Antibody Fv against a Lactococcus helix-turn-helix regulator: what the interface favors

The target was a helix-turn-helix transcriptional regulator from Lactococcus, possibly one domain of a longer protein; regulators of this family typically bind DNA. The binder was an antibody Fv, with its heavy chain called HC and its light chain LC. Residues are numbered sequentially along each chain as shown, not by an antibody scheme. Structures and binding effects alike were computed with a model, and nothing was measured.

Target sequence: MLETHKSRKVNTTYSGMWNKIEKIMQEKNISTYRLSKMTGISKQYFSQMKLKQTENPSFETVCKIADALDVDINVFREK

Starting design: VH: EVQLVQSGAEVKKPGESLKISCQAFGYTSTIYFDEWIRQMPGQGLEWIGLIALDDNYENYNENFKGQATLSADKSSSTAYLQWSSLKASDTAMYFCARSDVSRGYRHALDYWGQGTMVTVSS VL: DVVMTQTPLSLPVTPGEPASISCTSGQSLLLSSGNTYLHWYLQKPGQSPKLLIYKVSNRASGVPDRFSGSGSGTDFTLKISRVEAEDVGVYFCSQRVGSRLTFGQGTKLEIK

Modelled complex:
Amino acid sequence: MLETHKSRKVNTTYSGMWNKIEKIMQEKNISTYRLSKMTGISKQYFSQMKLKQTENPSFETVCKIADALDVDINVFREK
Amino acid sequence: EVQLVQSGAEVKKPGESLKISCQAFGYTSTIYFDEWIRQMPGQGLEWIGLIALDDNYENYNENFKGQATLSADKSSSTAYLQWSSLKASDTAMYFCARSDVSRGYRHALDYWGQGTMVTVSS
Amino acid sequence: DVVMTQTPLSLPVTPGEPASISCTSGQSLLLSSGNTYLHWYLQKPGQSPKLLIYKVSNRASGVPDRFSGSGSGTDFTLKISRVEAEDVGVYFCSQRVGSRLTFGQGTKLEIK
């Protein structure tokens, strides 16, 4: 097993972010496909975020997601 | 280049239903939302709701839930507004409008149809 | 739910003179992203509305530079540096906080 890819991508900071995004999507009945169309962000990017392969999404990306889901960006902050 | 063409004017009696259409022509690969706005005679603009043409995601102004129903036919790039049990106070010009999703979900309404005048009278 | 209030509701203007229209929202339109989805539309007599200014200050394609938008938070302004006869019509501000779209009451600009 390649230790480097698992240890580098398992960051507790980002596990909370996707879980929060997914919960809001479920509450608002928004699919990953729909979120991709609303934000202009690829479905592949969301797949990587779910698998915790994206360590530091850009502020612009977080803003696009927050605007599409109609939430304050601070919902996605750790703590 | 993008043009929205609405169905023709309608004269209705109270209690009748309405179904009007809005078809897009031109390049529309990034135009997925159809929004409906009405304007009563001499009045301002009221947002009715929106529908996504690709997956039929809907969002309504609460004031029109139960009266307005939006639907879409993706293959023809056509959206429909249905209105149940019309009242004389529903006499208005009904516009469809669409935004280009490549500019973000909340961007302005880039394209407007010509309007469909609906008159409801005895 | 967000109420948009325009002043004045009627604006008679002498050609060549400046004009200013105010739009005030019942809550801040500044999103945590820094975006403000405040737009202006012009509905000329007998026509559909057309996009004039988007996101506070950006002119739509083909809009003359005598039109400008400004403001932040709850207070926004559309200015016309020199009114021309073709500018006659009803000006609407609009907002989208959340998925809902609301409009101001409209400002009817007339040549006097």

In the starting model the antibody sat across two stretches of the target, one running from K28 to G40 and the other from C63 to I73. On the HC side, D54 and D55 in CDR-H2 both formed salt bridges with target R34, and D54 also hydrogen-bonded to and packed against target Y33. Y32 in CDR-H1 lay against target K37. In CDR-H3, Y105 packed on target M38, while R106 reached target D67. On the LC side, S32, S33 and N35 of CDR-L1 lined up along target C63, D67 and I73, and G98 of CDR-L3 made a backbone hydrogen bond to target D70. Each variant below was built on the best design so far, called the template.

The first variant carried HC D54E, in CDR-H2. As a variant of the template, it was predicted to be a weaker binder of the target. D54 had held target Y33 and R34 together, through a hydrogen bond and a salt bridge. E54 kept the negative charge but had no reliably modelled position. The extra length of glutamate probably suited this spot poorly, so charge alone did not seem to be enough. The template stayed as it was.

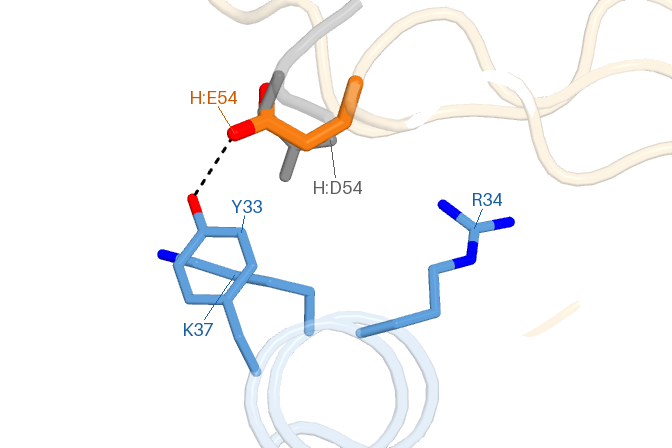
Close-up of HC D54E, with the old side chain in gray, the new one in orange and target residues Y33, R34 and K37 in blue. Dashes in these pictures mark polar contacts in a single prediction; the description keeps to bonds found in a majority of the models.

The next substitution was LC Y37A, in CDR-L1. The variant's affinity for the target was estimated to be lower than that of the template. Y37 had made only slight contact with target D67, and A37 could not be placed with confidence. Cutting a large aromatic side chain down to a methyl group may have removed support for the loop, though so light a contact explains little by itself. Y37 was kept.

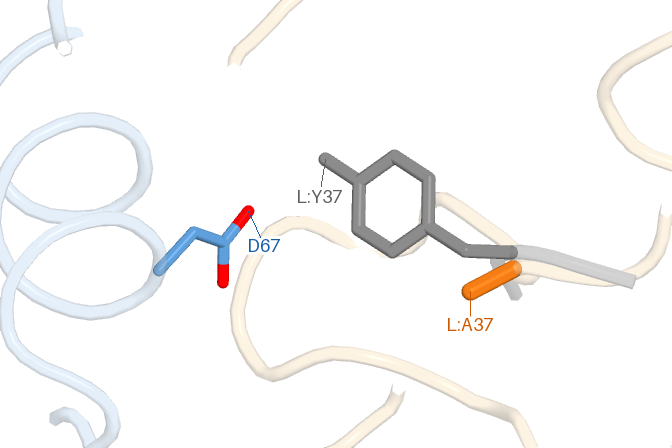
Close-up of LC Y37A near target residue D67.

HC D55G changed the other CDR-H2 aspartate. Relative to the template, it was predicted to disfavor complex formation with the target. D55 had formed a salt bridge with target R34. Glycine has no side chain to offer the arginine, and the loop's position around G55 was uncertain in the model. The lost charge pairing is the likely reason. D55 was retained.

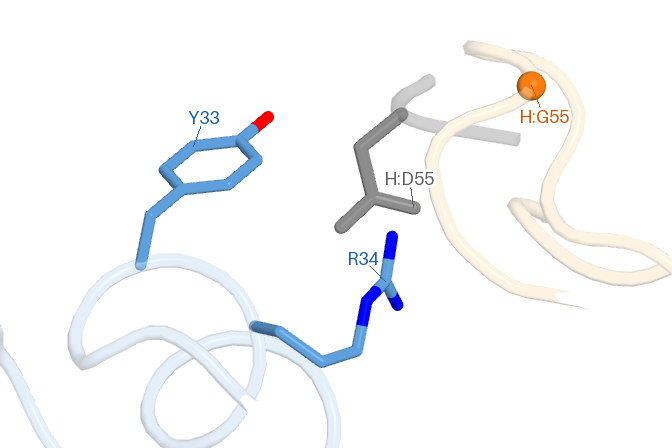
Close-up of HC D55G, laid onto the pose of the earlier design, with target residues Y33 and R34.

HC R103Y fell in CDR-H3. Versus the template, this variant was probably the stronger binder, by prediction. R103 had made no lasting contact with the target, and Y103 did little more than graze target M38. The gain therefore did not come from an obvious new contact; taking a positive charge away from the neighborhood of target K37 may have helped. Y103 was carried forward into the template.

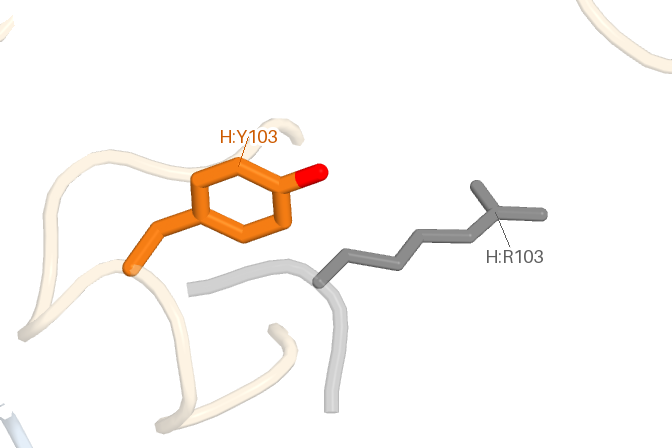
Close-up of HC R103Y, with the old binder laid onto the new pose; no target residue is close enough to be drawn.

LC L31A shortened a CDR-L1 side chain, and the model expected it to hurt binding. Both L31 and A31 touched target D67 only lightly, and HC R106 even gained a salt bridge with D67. The contacts therefore do not account for the loss, although the smaller side chain had less greasy surface to bury. L31 stayed.

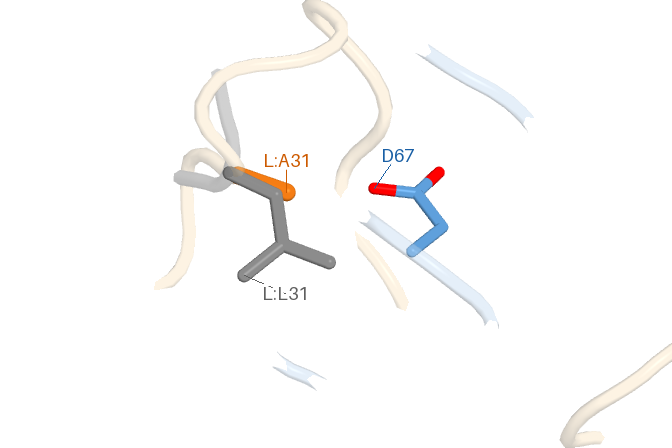
Close-up of LC L31A near target residue D67.

HC Y105E replaced a CDR-H3 tyrosine with an acid. As a variant of the template, it was predicted to be a far stronger binder of the target. Y105 had packed on target M38 in the starting model, whereas E105 had no steady contact. The whole pose shifted instead: HC Y103 now packed on target T39 and K64, and LC L31 packed on D67, while HC R106 gave up its contacts with D67 and D70. The benefit probably came through this resettling, not from anything E105 touched. E105 joined the template.

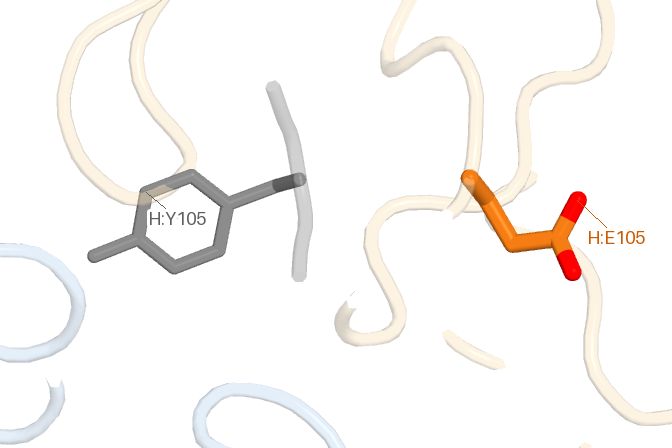
Close-up of HC Y105E, with the old binder laid onto the new pose; no target residue is close enough to be drawn.

A triple variant combined HC Y103F in CDR-H3, LC S32A in CDR-L1 and LC S99V in CDR-L3. Its affinity for the target was estimated to be higher than that of the template. F103 still packed on target T39 and K64 but no longer on G40, and its backbone hydrogen bond moved from K37 to M38. A32 kept the packing on C63 and the backbone hydrogen bond to D67 that S32 had made, and V99 touched M38 as lightly as S99 had. Contacts this similar do not explain the gain, and it cannot be assigned to any one substitution. All three were carried forward.

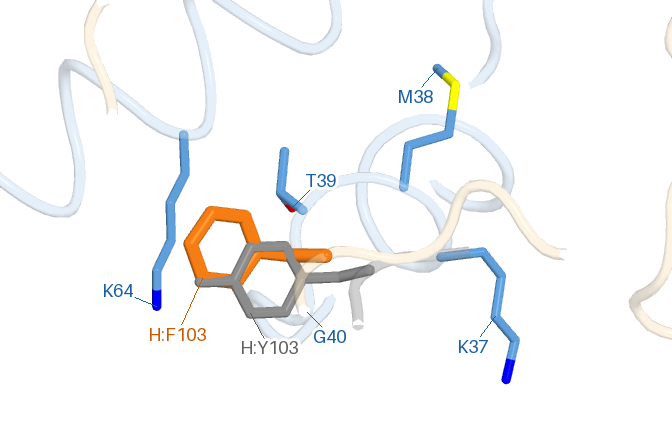
Close-up of HC Y103F with target residues K37, M38, T39, G40 and K64.

HC D55N returned to CDR-H2. Relative to the template, it was predicted to disfavor complex formation strongly. D55 had packed on target Y33 and paired with R34. Asparagine is nearly the same size but carries no charge, and N55 had no dependable position in the model. The missing negative charge opposite R34 is the simplest explanation. D55 remained.

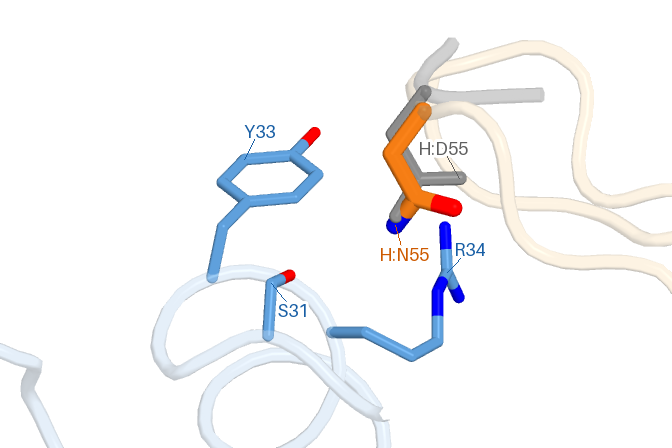
Close-up of HC D55N, laid onto the pose of the earlier design, with target residues S31, Y33 and R34.

Another triple variant joined HC S102G in CDR-H3 with LC L31A and LC S33G in CDR-L1. Versus the template, it was probably the weaker binder, according to the model. L31 had packed on target D67, and A31 only brushed it. S33 had bonded to D67 through both backbone and side chain, and G33 kept only the backbone bond. G102 lost a slight contact with M38. Less grip on D67 is a plausible cause, but the three effects were not separated. None of the substitutions was kept.

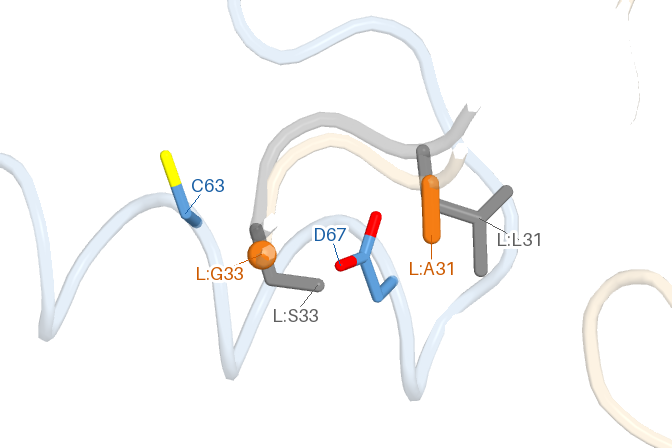
Close-up of LC S33G and L31A with target residues C63 and D67.

HC F103K put a lysine at the CDR-H3 position, and the prediction was that it would hurt binding. F103 had packed on target T39 and K64 and shared a backbone hydrogen bond with M38. K103 merely skimmed K37, and HC F33 lost its packing on R34. A positive charge beside target lysines is likely to be unwelcome, which also fits the earlier gain when R103 was replaced. F103 was kept.

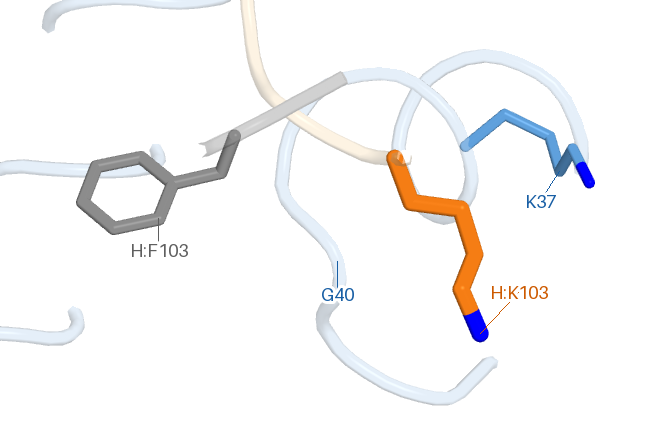
Close-up of HC F103K, with the old binder laid onto the new pose and target residues K37 and G40.

LC V99E introduced an acid into CDR-L3. As a variant of the template, it was predicted to be a much weaker binder of the target. V99 had rested lightly against target M38, and E99 had no settled position. A charged side chain is a poor match for a greasy methionine, which may explain the loss. V99 stayed in the template.

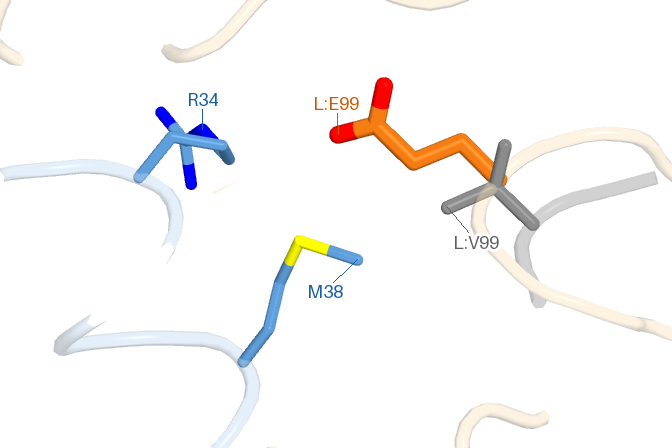
Close-up of LC V99E with target residues R34 and M38.

LC A32Y and LC S33A changed neighboring residues in CDR-L1. The double variant's affinity for the target was estimated to be higher than that of the template. A32 had packed on target C63 only, while Y32 covered C63, A66, D67 and I73, and its side chain hydrogen-bonded to the backbone of I73. A33 lost the side-chain bond to D67 but kept the backbone one. The broad aromatic surface of Y32 is the likelier source of the gain, though the pair was not split. Both substitutions were carried forward.

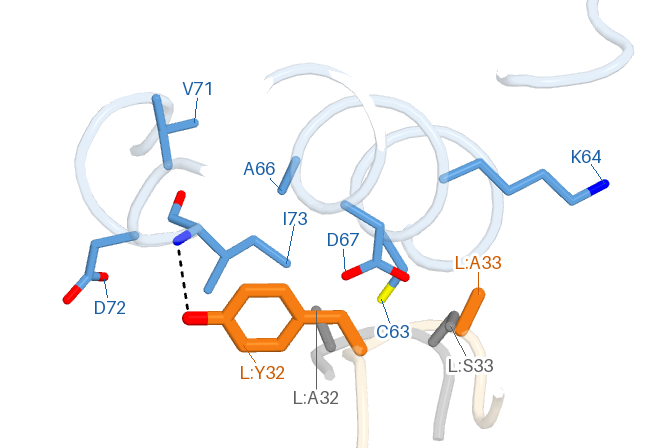
Close-up of LC A32Y and S33A with target residues C63, K64, A66, D67, V71, D72 and I73.

HC I31V in CDR-H1, HC D55G in CDR-H2 and LC Y32K in CDR-L1 were tried together. Relative to the template, the combination was predicted to disfavor complex formation by a large margin. None of the three new residues could be placed reliably. The variant gave up the D55 charge opposite target R34 and the Y32 aromatic ring over C63 and I73. D55G had already looked harmful alone, but the shares of the other two are unknown. The template did not change.

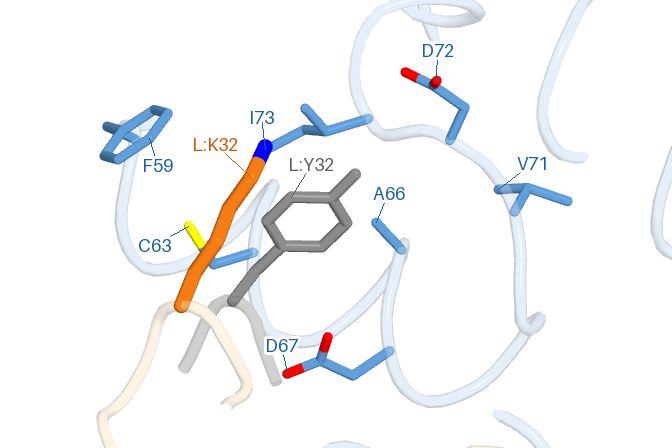
Close-up of LC Y32K, laid onto the pose of the earlier design, with target residues F59, C63, A66, D67, V71, D72 and I73.

The next variant held HC Y57T in CDR-H2, HC F103Y in CDR-H3 and LC L31V in CDR-L1. Versus the template, it was probably much the weaker binder, by prediction. Y103 matched the contacts of F103, and V31 still packed on target D67. Y57 had packed on both N29 and I30, and T57 reached only N29. The smaller, non-aromatic threonine is thus the most visible loss, but the trial did not isolate it. All three original residues were kept.

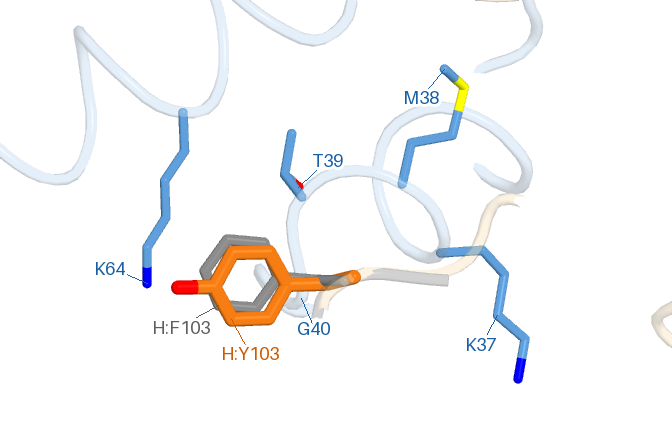
Close-up of HC F103Y with target residues K37, M38, T39, G40 and K64.

HC V101L in CDR-H3, LC Y32F in CDR-L1 and LC G98Y in CDR-L3 came as a set, and the model expected the set to hurt binding. F32 still packed on target C63, D67 and I73 but lost the hydrogen bond to the backbone of I73, as phenylalanine has no hydroxyl. Y98 gained packing on D70, while L101 kept only a faint contact with M38. The missing hydroxyl may have contributed, but the blame cannot be divided. The set was dropped.

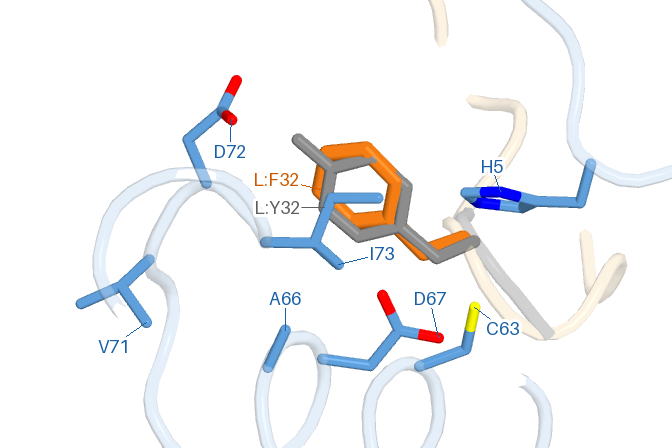
Close-up of LC Y32F with target residues H5, C63, A66, D67, V71, D72 and I73.

HC D55F placed an aromatic ring in CDR-H2. As a variant of the template, it was predicted to be a far weaker binder of the target. D55 had bonded to target S31, packed on Y33 and paired with R34. F55 instead packed on V10, Y14, F59 and I73, in a different pose. The greasy ring probably favored a greasy patch elsewhere, at the cost of the charge pairing with R34. D55 was kept.

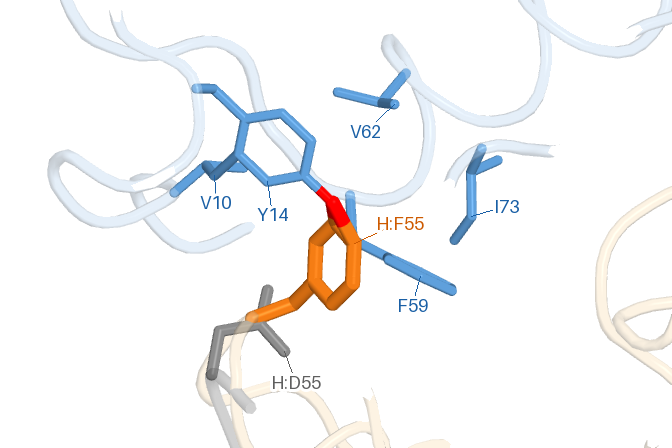
Close-up of HC D55F, with the old binder laid onto the new pose and target residues V10, Y14, F59, V62 and I73.

HC Y57S tested the CDR-H2 tyrosine by itself. The variant's affinity for the target was estimated to be far lower than that of the template. S57 swapped the packing on target N29 and I30 for a hydrogen bond to S31. The pose shifted, and HC D54 and D55 both lost their salt bridges with R34, while HC Y32 and F33 gained packing on K37. Serine was probably too small to fill the place of the tyrosine ring. Y57 stayed.

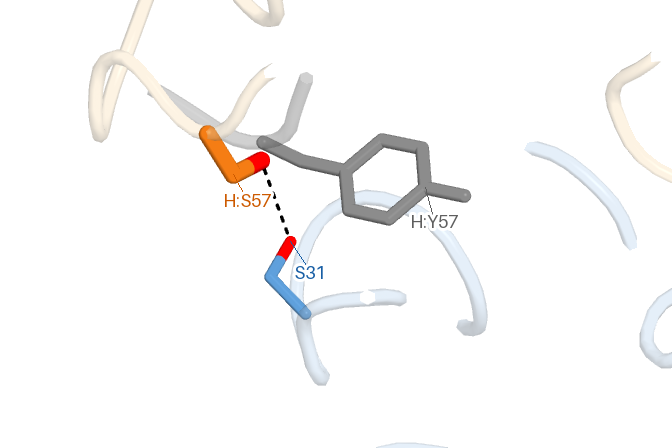
Close-up of HC Y57S, with the old binder laid onto the new pose and target residue S31.

HC D54I in CDR-H2 was paired with LC Y32F in CDR-L1. Relative to the template, the pair was predicted to disfavor complex formation strongly. Neither I54 nor F32 had a trustworthy position. Isoleucine can neither pair with target R34 nor hydrogen-bond to Y33, which probably mattered, but the effect of Y32F was not separated from it. Neither substitution was adopted.

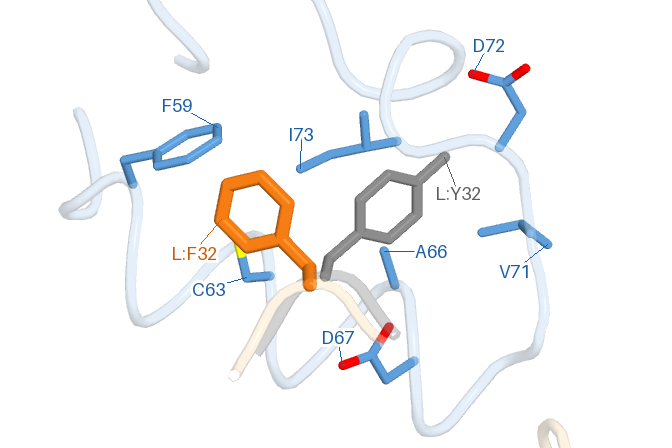
Close-up of LC Y32F, laid onto the pose of the earlier design, with target residues F59, C63, A66, D67, V71, D72 and I73.

The best design overall was therefore the variant that brought in LC A32Y and S33A. Compared with the starting design it carried HC R103F and Y105E and LC S32Y, S33A and S99V, and it was predicted to bind far more strongly. Its modelled interface was confident.

Final design: VH: EVQLVQSGAEVKKPGESLKISCQAFGYTSTIYFDEWIRQMPGQGLEWIGLIALDDNYENYNENFKGQATLSADKSSSTAYLQWSSLKASDTAMYFCARSDVSFGERHALDYWGQGTMVTVSS VL: DVVMTQTPLSLPVTPGEPASISCTSGQSLLLYAGNTYLHWYLQKPGQSPKLLIYKVSNRASGVPDRFSGSGSGTDFTLKISRVEAEDVGVYFCSQRVGVRLTFGQGTKLEIK

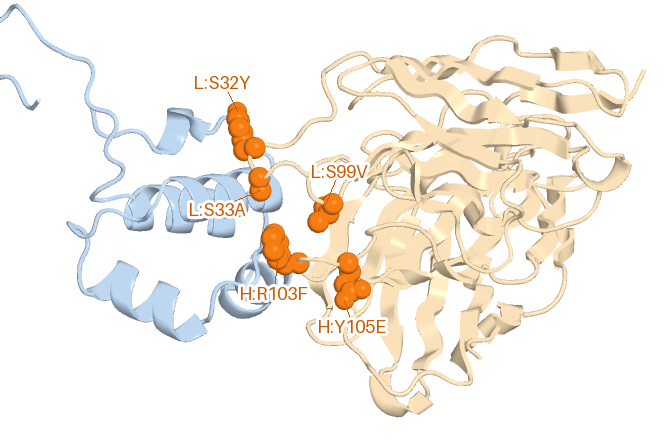
The whole final complex, with the target in pale blue, the binder in pale orange and the side chains that differ from the start shown as orange spheres.

Taken together, the predictions favored a binder that meets target R34 with negative charge. Aspartate was preferred at both HC 54 and HC 55: glutamate at 54 and glycine, asparagine or phenylalanine at 55 each looked worse alone. HC 57 called for a large aromatic residue against target N29 and I30, since serine there was costly and threonine appeared only in a losing combination. HC 103 favored a neutral aromatic residue near target K37, T39 and K64, and positive charge was best avoided. Whether phenylalanine beats tyrosine there remains open. Glutamate was far better than tyrosine at HC 105, although it touched nothing steadily.

On the light chain, the predictions favored leucine over alanine at LC 31, next to target D67, and tyrosine over alanine at LC 37. Tyrosine at LC 32 offered broad packing over C63, A66, D67 and I73 plus a bond to the I73 backbone, but it arrived together with S33A, and its replacements were tested only in combinations. A small residue at LC 33 could keep the backbone bond to D67. LC 99, beside target M38, suited a small greasy residue such as valine and not an acid, though the gain from valine itself was never isolated.